# Reading an antibody's interface with a recombinase domain

The starting design is an antibody Fv set against a resolvase/invertase-type recombinase catalytic domain-containing protein from Romboutsia.

Target sequence: MSHPIDNYINYKNENVAIYTKKEFENQNIYEHMVGKVSWMHIELEDFGVNIIEFIDSHEEGSYKEINRLIKSVNQGEIQAVLVWDFNEIPLELRISLVEECSKRNVYIDGFLTSLEIKDNN

Starting design: VH: EVKLEESGGGLVQPGGSMKLSCVASGFTFSNSSMNWVRQSPEKGLEWVAEISDEIDDYGTHYAESVKGRFTISRDDSKSSVYLQMNNLRPEDTGIYYCTRSRHVNFDYWGQGTLVTVSA VL: DIVLTQSPASLAVSLGQRATISCRASESILDRRRNFLNWFQQKPGQPPKLLIYSASKLHSGVPARFSGSGSGTDFSLNIHPMEEDDIAMYFCQQVLFYPPTFGGGTKLEIK

Structure prediction before any mutation:
Amino acid sequence: MSHPIDNYINYKNENVAIYTKKEFENQNIYEHMVGKVSWMHIELEDFGVNIIEFIDSHEEGSYKEINRLIKSVNQGEIQAVLVWDFNEIPLELRISLVEECSKRNVYIDGFLTSLEIKDNN
Amino acid sequence: EVKLEESGGGLVQPGGSMKLSCVASGFTFSNSSMNWVRQSPEKGLEWVAEISDEIDDYGTHYAESVKGRFTISRDDSKSSVYLQMNNLRPEDTGIYYCTRSRHVNFDYWGQGTLVTVSA
Amino acid sequence: DIVLTQSPASLAVSLGQRATISCRASESILDRRRNFLNWFQQKPGQPPKLLIYSASKLHSGVPARFSGSGSGTDFSLNIHPMEEDDIAMYFCQQVLFYPPTFGGGTKLEIK
Repeated sequence: MSHPIDNYINYKNENVAIYTKKEFENQNIYEHMVGKVSWMHIELEDFGVNIIEFIDSHEEGSYKEINRLIKSVNQGEIQAVLVWDFNEIPLELRISLVEECSKRNVYIDGFLTSLEIKDNN
Repeated sequence: EVKLEESGGGLVQPGGSMKLSCVASGFTFSNSSMNWVRQSPEKGLEWVAEISDEIDDYGTHYAESVKGRFTISRDDSKSSVYLQMNNLRPEDTGIYYCTRSRHVNFDYWGQGTLVTVSA
Repeated sequence: DIVLTQSPASLAVSLGQRATISCRASESILDRRRNFLNWFQQKPGQPPKLLIYSASKLHSGVPARFSGSGSGTDFSLNIHPMEEDDIAMYFCQQVLFYPPTFGGGTKLEIK
């Protein structure tokens, strides 16, 4: 059974948005060299998609980038969306993003979490 | 067409200081992490330091053997990365390569600059 | 730090035959679905050149006679068929955890 990320092969040469919230990080003796943004790049670059980044600050309740993403989906600029983890996104904004993707027939899934119908984040 | 060119190596006495430079061309410098890797007959290839790009807030990482003595920095307007080396020791002797990492793929390397730390 | 042990230290292979170089990591470098191992070729007087990334993925412009395999802690670089241009030192590198570390190298020669 393939990983859900493998469905993004269907979006070669199309705009795929990636979303995550930056980590505030300096905690581990054995720190990973591959962060969330780099990981999504590694996975998607094999599929030849056009990556567009939407990365929110780790501090403040700033969600400027996810709101920009929702707007870009509404405007037809984005053909698929990959989020790192849906749990990084406040429920209200998560619902808005998923609803806009559905309305615009934009594929959306998460790298750490697969999107289930509402109750299984 | 990608080119990384190191400079600034030479002979230095123990306890001395030296600054290495690397000028990049042929790729989008601001989207790449830059590294210094050194090579010696005794230790082989040894990663020294990394400075990330703007997305990762230019974060830096150092090998334990150089932490506190070496400082990596970059100037995106000049497509350049630097290594300030202080309190140099004989075991710091080697060829110092500037290399680009893109999502942990160390895909382009300069020709290297020799640093010799000897009395 | 993750120690990478390469074997053999030196290998002589006849033209057209298969060369196999081993790399063993002191801890697993598999994370989720990817092995974070690179392979490099280094010819005398030159910097290392990337051949393989993610254990098995061929870097752009590298001939198809190079291939990589393995997972977790045990990895191999294969060269088949061996050509004269393949005389070099070969190094593995792990890139999952800081600090990234290299193997000690394998010298490949023509028999």

Every structure and binding outcome here comes from computation, not measurement. Numbering is sequential along each chain. Antibody residues are marked heavy or light, and all others belong to the target.

CDR-L3 lies along the target's Glu31–Met33 loop, pairing backbone with backbone. CDR-L1 covers Trp39 and offers arginines to Asp6, Glu43 and Asp46. CDR-H3 rests on the helix bearing Ser38, His41 and Ile42, while CDR-H2 reaches Lys22. Each mutant is built on and compared with the baseline, the best design so far.

## The charged rim and the central helix

Problem: Light Arg33 forms salt bridges with Asp6 and Glu43, light Phe97 touches His32, and light Pro100 touches Met33. Does a mutant with light R33L, F97L and P100M bind better or worse?

Solution: Far worse; predicted binding drops sharply. The antibody cannot be placed reliably, so lost charge pairing and crowding at Met33 are only possible explanations.

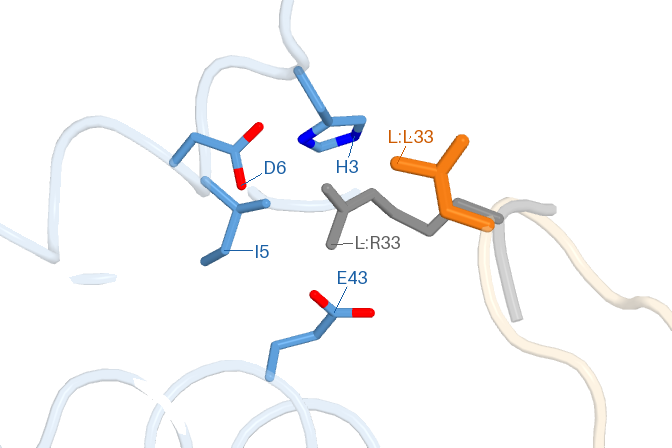
Light R33L overlaid on the baseline pose near His3, Ile5, Asp6 and Glu43, with the old side chain gray, the new orange and target residues blue. Throughout, dashed lines are the polar contacts of just the one model drawn; a bond that most other predictions lack is treated as absent in the text.

Problem: Heavy His103 hydrogen-bonds to Ser38, while light Phe97 and Pro100 meet the target's His32 and Met33. How do heavy H103Q, light F97Y and light P100W affect affinity?

Solution: Predicted affinity decreases greatly, and no dependable arrangement emerges. Tryptophan may be too bulky beside Met33, though its effect is not isolated.

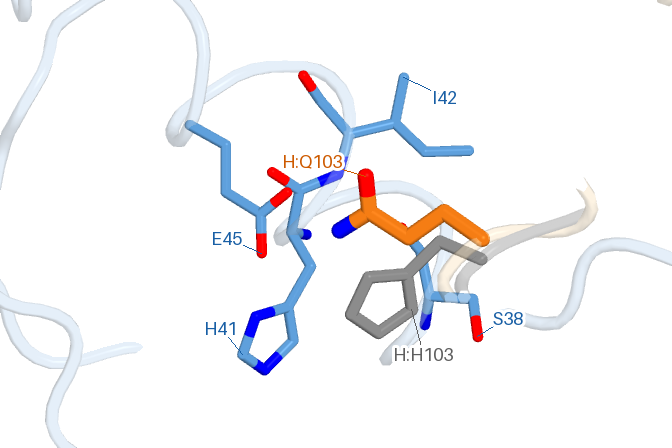
Heavy H103Q overlaid on the baseline pose near Ser38, His41, Ile42 and Glu45.

Problem: Heavy Ile55 bonds through its backbone to Lys22, light Lys57 pairs with Asp46, and light Leu96 holds His32 and Met33. Do heavy I55D, light K57N and light L96S push affinity up or down?

Solution: Far down, in the prediction. Without a trustworthy complex, contacts cannot tell us why.

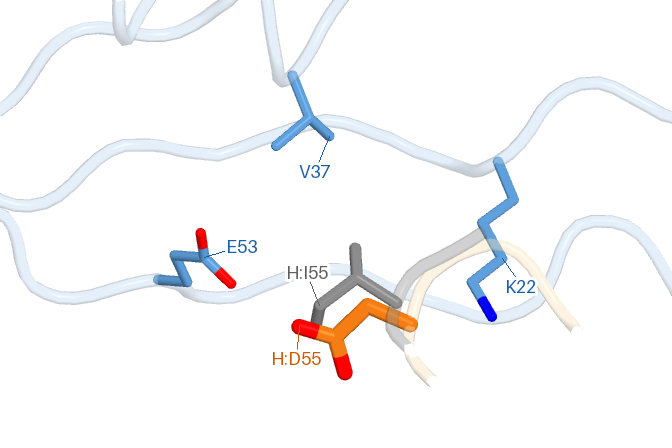
Heavy I55D overlaid on the baseline pose near Lys22, Val37 and Glu53.

Problem: Heavy Ile55 and heavy Asp57 engage Lys22, heavy His103 bonds to Ser38, and heavy Val104 touches Met33 and Val34. Would you expect better or worse binding from heavy I55T, D57Q, H103I and V104I?

Solution: Worse; modelled binding drops. The backbone bond to Lys22 survives, but its salt bridge and the Ser38 bond vanish, and both new isoleucines settle against Ile42. Nonpolar contact apparently fails to replace those polar links.

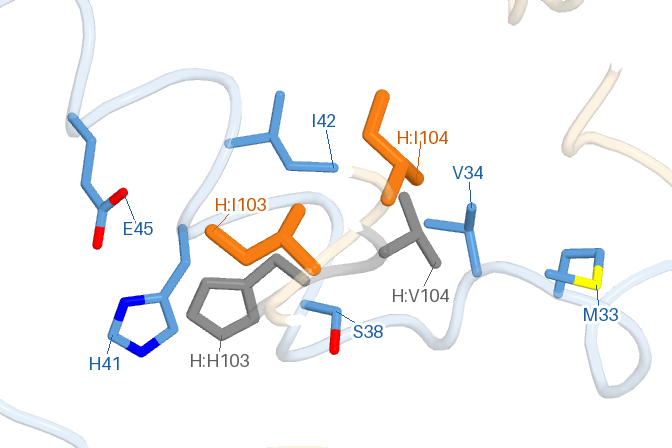
Heavy H103I and V104I beside the target's Met33, Val34, Ser38 and Ile42.

Problem: Light Asp31 hydrogen-bonds to His32, light Arg33 pairs with Asp6 and Glu43, and light Leu96 leans on His32. What do light D31Y, R33G and L96G do to affinity?

Solution: Computed affinity decreases. Light Tyr31 lies against His32 and Trp39, but light Gly33 makes no lasting contact and light Gly96 keeps only its backbone bond to Met33. Light Arg34 also loses Asp46, so weakened charge pairing is a plausible cause.

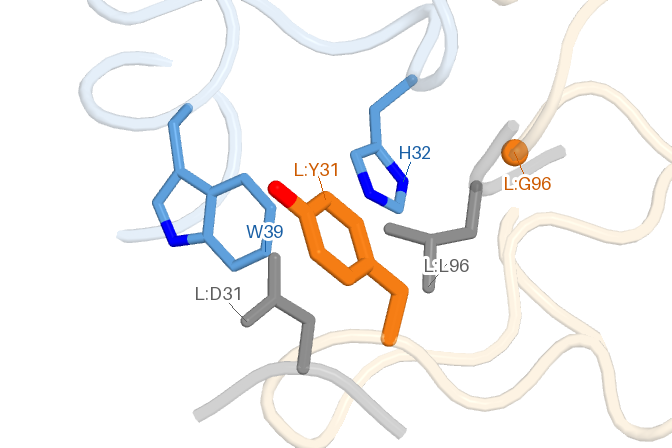
Light L96G and D31Y beside the target's His32 and Trp39.

Problem: Heavy Ser52 has no regular partner, heavy Asp57 pairs with Lys22, light Asp31 bonds to His32, and light Arg34 bridges Glu43 and Asp46. Which way do heavy S52R and D57N, with light D31E and R34N, move affinity?

Solution: Up, by prediction, and this mutant becomes the baseline. Heavy Arg52 hydrogen-bonds to the Met33 backbone, heavy Asn57 meets Glu25, light Glu31 touches His32 and Trp39, and light Asn34 touches Ile42. Several salt bridges go, but light Arg32 picks up Glu43 and light Tyr53 bonds to Glu45. The long reach of heavy Arg52 may help, although the mutations share the credit.

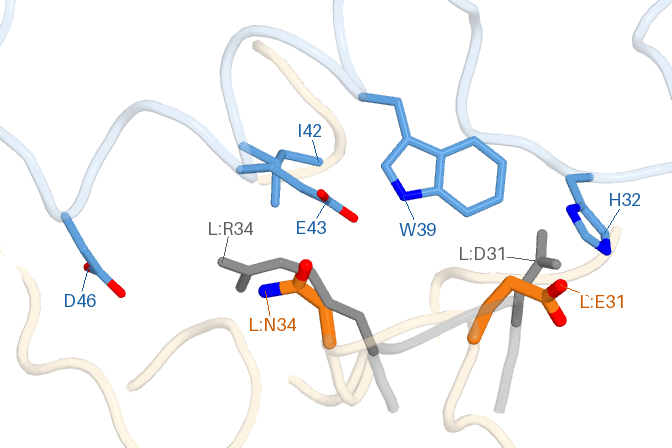
Light R34N and D31E beside the target's His32, Trp39, Ile42, Glu43 and Asp46.

## CDR-H2 and the Glu45 edge

Problem: Heavy Arg52 holds the Met33 backbone, heavy Glu54 grazes Lys22, and light Glu31 touches His32 and Trp39. Is binding better or worse with heavy R52Y, heavy E54Y and light E31W?

Solution: Worse; predicted binding drops. Heavy Tyr52 meets Gln27 instead, heavy Tyr54 finds no stable partner, and light Trp31 adds Val34. The rings probably cannot repay the lost backbone bond and loosened CDR-H3 packing.

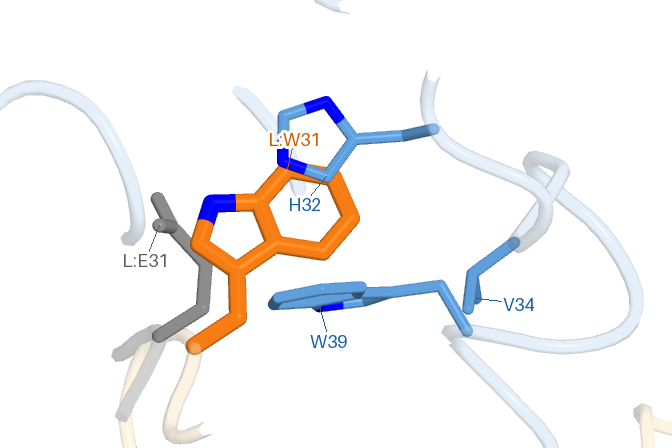
Light E31W beside His32, Val34 and Trp39.

Problem: Heavy Ile55 now rests on the target's Val37 and Ile55, heavy His103 bonds to Ser38, and light Tyr53 to Glu45. How does affinity respond to heavy I55V, heavy H103Y and light Y53F?

Solution: Modelled affinity decreases. Heavy Val55 keeps both neighbours, and heavy Tyr103 shifts its hydrogen bond to His41. Light Phe53, lacking a hydroxyl, scarcely reaches Glu45, which also loses its salt bridge to light Lys57. Either disturbance along the helix could be responsible.

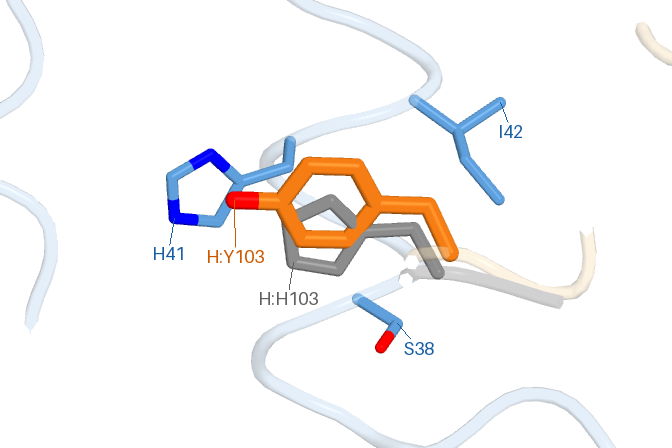
Heavy H103Y beside Ser38, His41 and Ile42.

Problem: Heavy Ile55 touches Val37, heavy Asp56 sits near the like-charged Glu23, light Tyr53 bonds to Glu45, and light Leu96 leans on His32. Do heavy I55L and D56Y, with light Y53W and L96S, raise or lower affinity?

Solution: Neither, it seems; predicted affinity is about the same, and the baseline stays. Heavy Leu55 keeps its packing, heavy Tyr56 bonds to the backbone of Val37 and Ser38, and light Ser96 retains the Met33 backbone bond. Light Trp53 loses the Glu45 bond, so gains and losses may cancel.

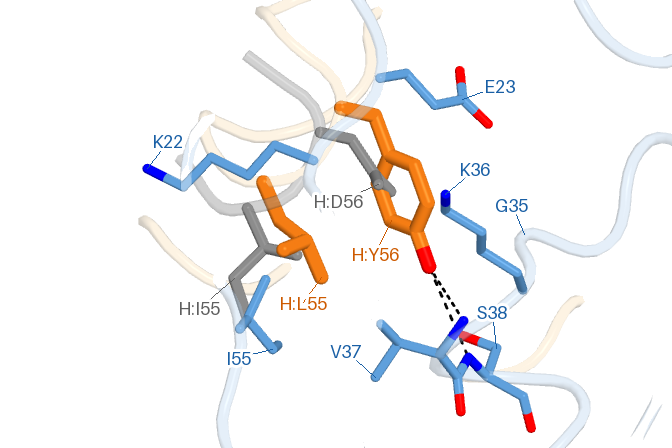
Heavy I55L and D56Y beside the target's Glu23, Gly35, Val37, Ser38 and Ile55.

## Around Val34, Val37 and Trp39

Problem: Heavy Ile55 touches Val37, light Asn34 touches Ile42, light Phe36 covers Val34 and Trp39, and light Tyr98 covers His32 and Met33. Does a mutant with heavy I55L and light N34H, F36D and Y98F bind better or worse?

Solution: Far worse in the model, with no convincing placement. Putting a carboxylate against nonpolar Val34 and Trp39 is one likely cost.

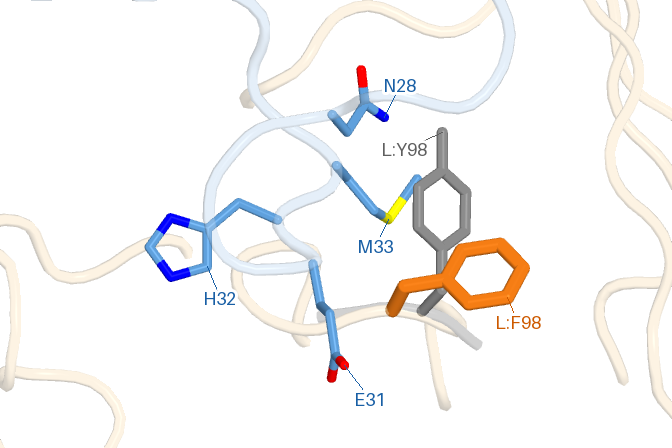
Light Y98F overlaid on the baseline pose near the target's Asn28, Glu31, His32 and Met33.

Problem: Heavy Arg52 bonds to Met33, light Arg33 pairs with Asp6, light Phe36 covers Trp39, and light Tyr98 covers His32. What is the effect of heavy R52P with light R33N, F36Y and Y98L?

Solution: Computed affinity decreases steeply, leaving the binding geometry uncertain. Proline cannot donate arginine's hydrogen bond, and altering both aromatic contacts may compound the loss.

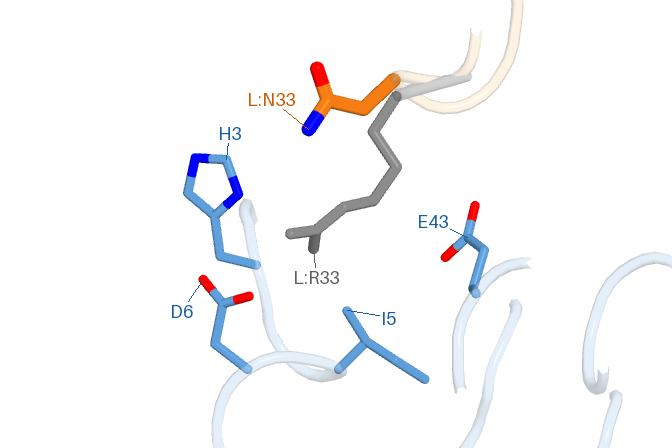
Light R33N overlaid on the baseline pose near His3, Ile5, Asp6 and Glu43.

Problem: Heavy Asn31 has no consistent contact, heavy Ile55 touches the target's Val37 and Ile55, and light Pro100 touches Met33. Do heavy N31R, heavy I55V and light P100A send affinity up or down?

Solution: Up, the prediction says, and all three enter the baseline. Heavy Arg31 forms a salt bridge with Glu53, both smaller residues keep their contacts, and heavy Arg52 adds a bond to the His32 backbone. The added polar links plausibly explain the gain, though no mutation is tested alone.

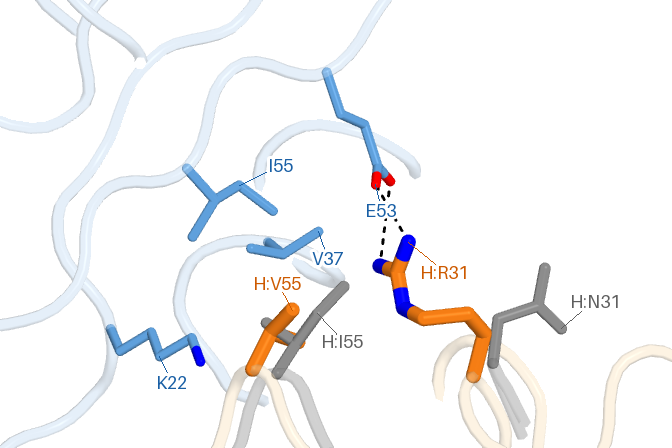
Heavy I55V and N31R beside the target's Lys22, Val37, Glu53 and Ile55.

## CDR-L3 and the Met33 loop

Problem: Heavy Arg31 pairs with Glu53, heavy Asn57 skims Glu23 and Glu25, light Phe97 touches His32, and light Ala100 touches Met33. Is binding better or worse with heavy R31Y and N57E plus light F97N and A100W?

Solution: Much worse; predicted binding falls and the complex is poorly defined. A lost salt bridge, repulsion between acids and bulk beside Met33 are all suspects.

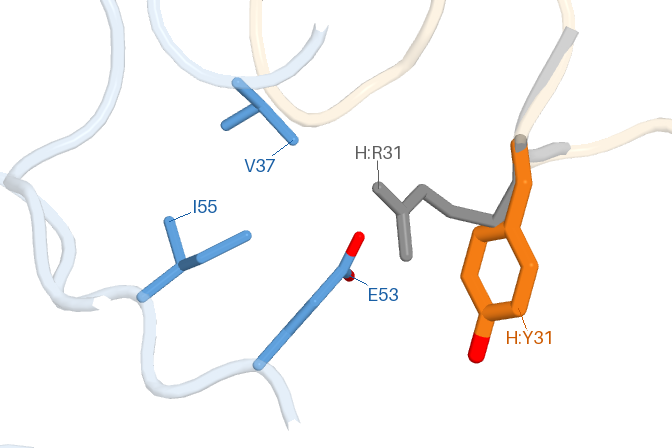
Heavy R31Y overlaid on the baseline pose near the target's Val37, Glu53 and Ile55.

Problem: Heavy Phe106 brushes Met33, light Glu31 touches Trp39, light Tyr53 bonds to Glu45, and light Tyr98 covers His32 and Met33. How does affinity change with heavy F106N and light E31Q, Y53L and Y98K?

Solution: Expected affinity decreases greatly, and the model offers no credible fit. Stripping aromatic rings from around Met33 may matter, as may losing the hydroxyl that serves Glu45.

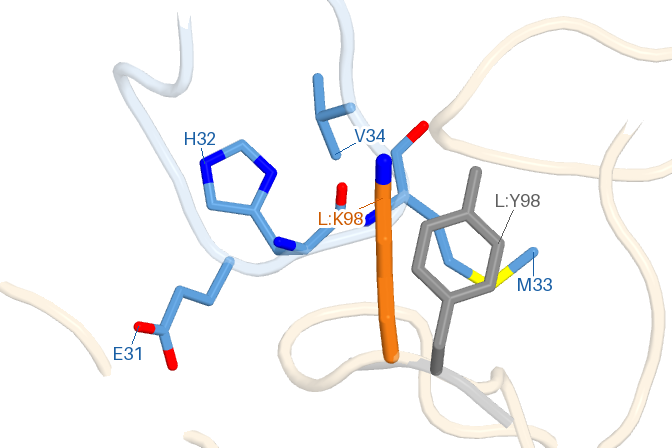
Light Y98K overlaid on the baseline pose near the target's Glu31, His32, Met33 and Val34.

Problem: Heavy Glu54 grazes Lys22, light Ile29 has no regular target partner, and light Phe97 touches His32. Do heavy E54D, light I29V and light F97K push affinity up or down?

Solution: Neither direction, as far as the prediction shows, so the baseline stands. Heavy Asp54 gains a salt bridge to Lys22, light Val29 remains unengaged, and light Lys97 only skims the target loop. The new bridge may offset the lost ring contact.

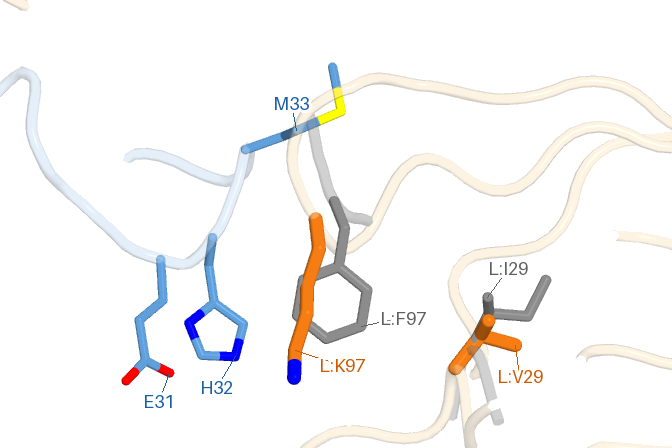
Light F97K and I29V with the target's Glu31, His32 and Met33.

Problem: Heavy Asp56 sits near Glu23, light Phe36 covers Val34 and Trp39, and light Tyr98 covers His32 and Met33. Does heavy D56L with light F36A and Y98H bind better or worse?

Solution: Far worse by computation, with no reliable orientation. Alanine probably leaves a gap against Val34 and Trp39, though the other mutations may contribute.

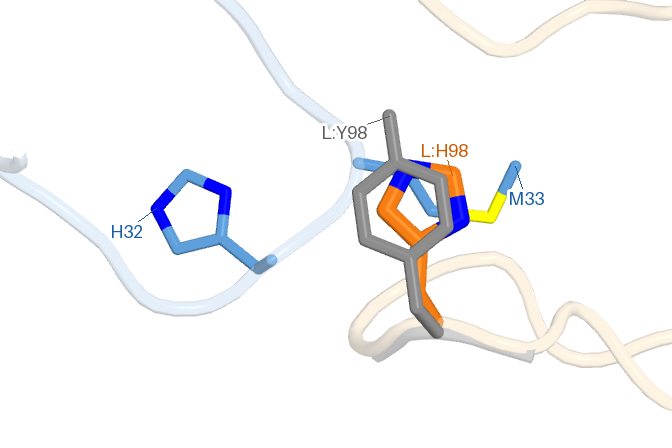
Light Y98H overlaid on the baseline pose near His32 and Met33.

## The whole interface

The best design overall carries heavy N31R, S52R, I55V and D57N, with light D31E, R34N and P100A. It is predicted to bind better than the start, and its modelled interface is moderately confident.

Final design: VH: EVKLEESGGGLVQPGGSMKLSCVASGFTFSRSSMNWVRQSPEKGLEWVAEIRDEVDNYGTHYAESVKGRFTISRDDSKSSVYLQMNNLRPEDTGIYYCTRSRHVNFDYWGQGTLVTVSA VL: DIVLTQSPASLAVSLGQRATISCRASESILERRNNFLNWFQQKPGQPPKLLIYSASKLHSGVPARFSGSGSGTDFSLNIHPMEEDDIAMYFCQQVLFYPATFGGGTKLEIK

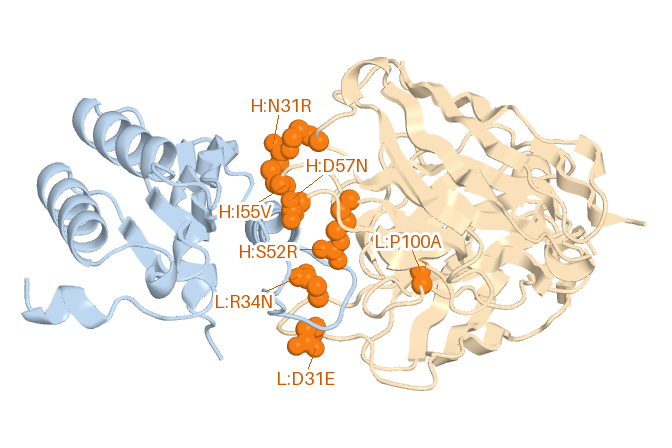
The final complex, with the target pale blue, the antibody pale orange and side chains that differ from the start as orange spheres.

What does this target want? At the centre, the predictions favor aromatic cover from light Phe36 and light Tyr98 over His32–Val34 and Trp39, although these two never change separately. They also favor hydrogen bonds to that loop's backbone, from an arginine at heavy 52 and the main chain of light 96, and a small alanine or proline at light 100.

Around the centre, they favor a nonpolar side chain at heavy 55, and hydrogen bonds from heavy His103 to Ser38 and light Tyr53 to Glu45. Positive charges at heavy 31 and light 32, 33 and 57 suit the acidic rim.

Because mutations always come in groups, the cautions are inferences: the predictions favor avoiding bulk at light 100, keeping the central aromatic pair intact, and not giving up a polar link without gaining another.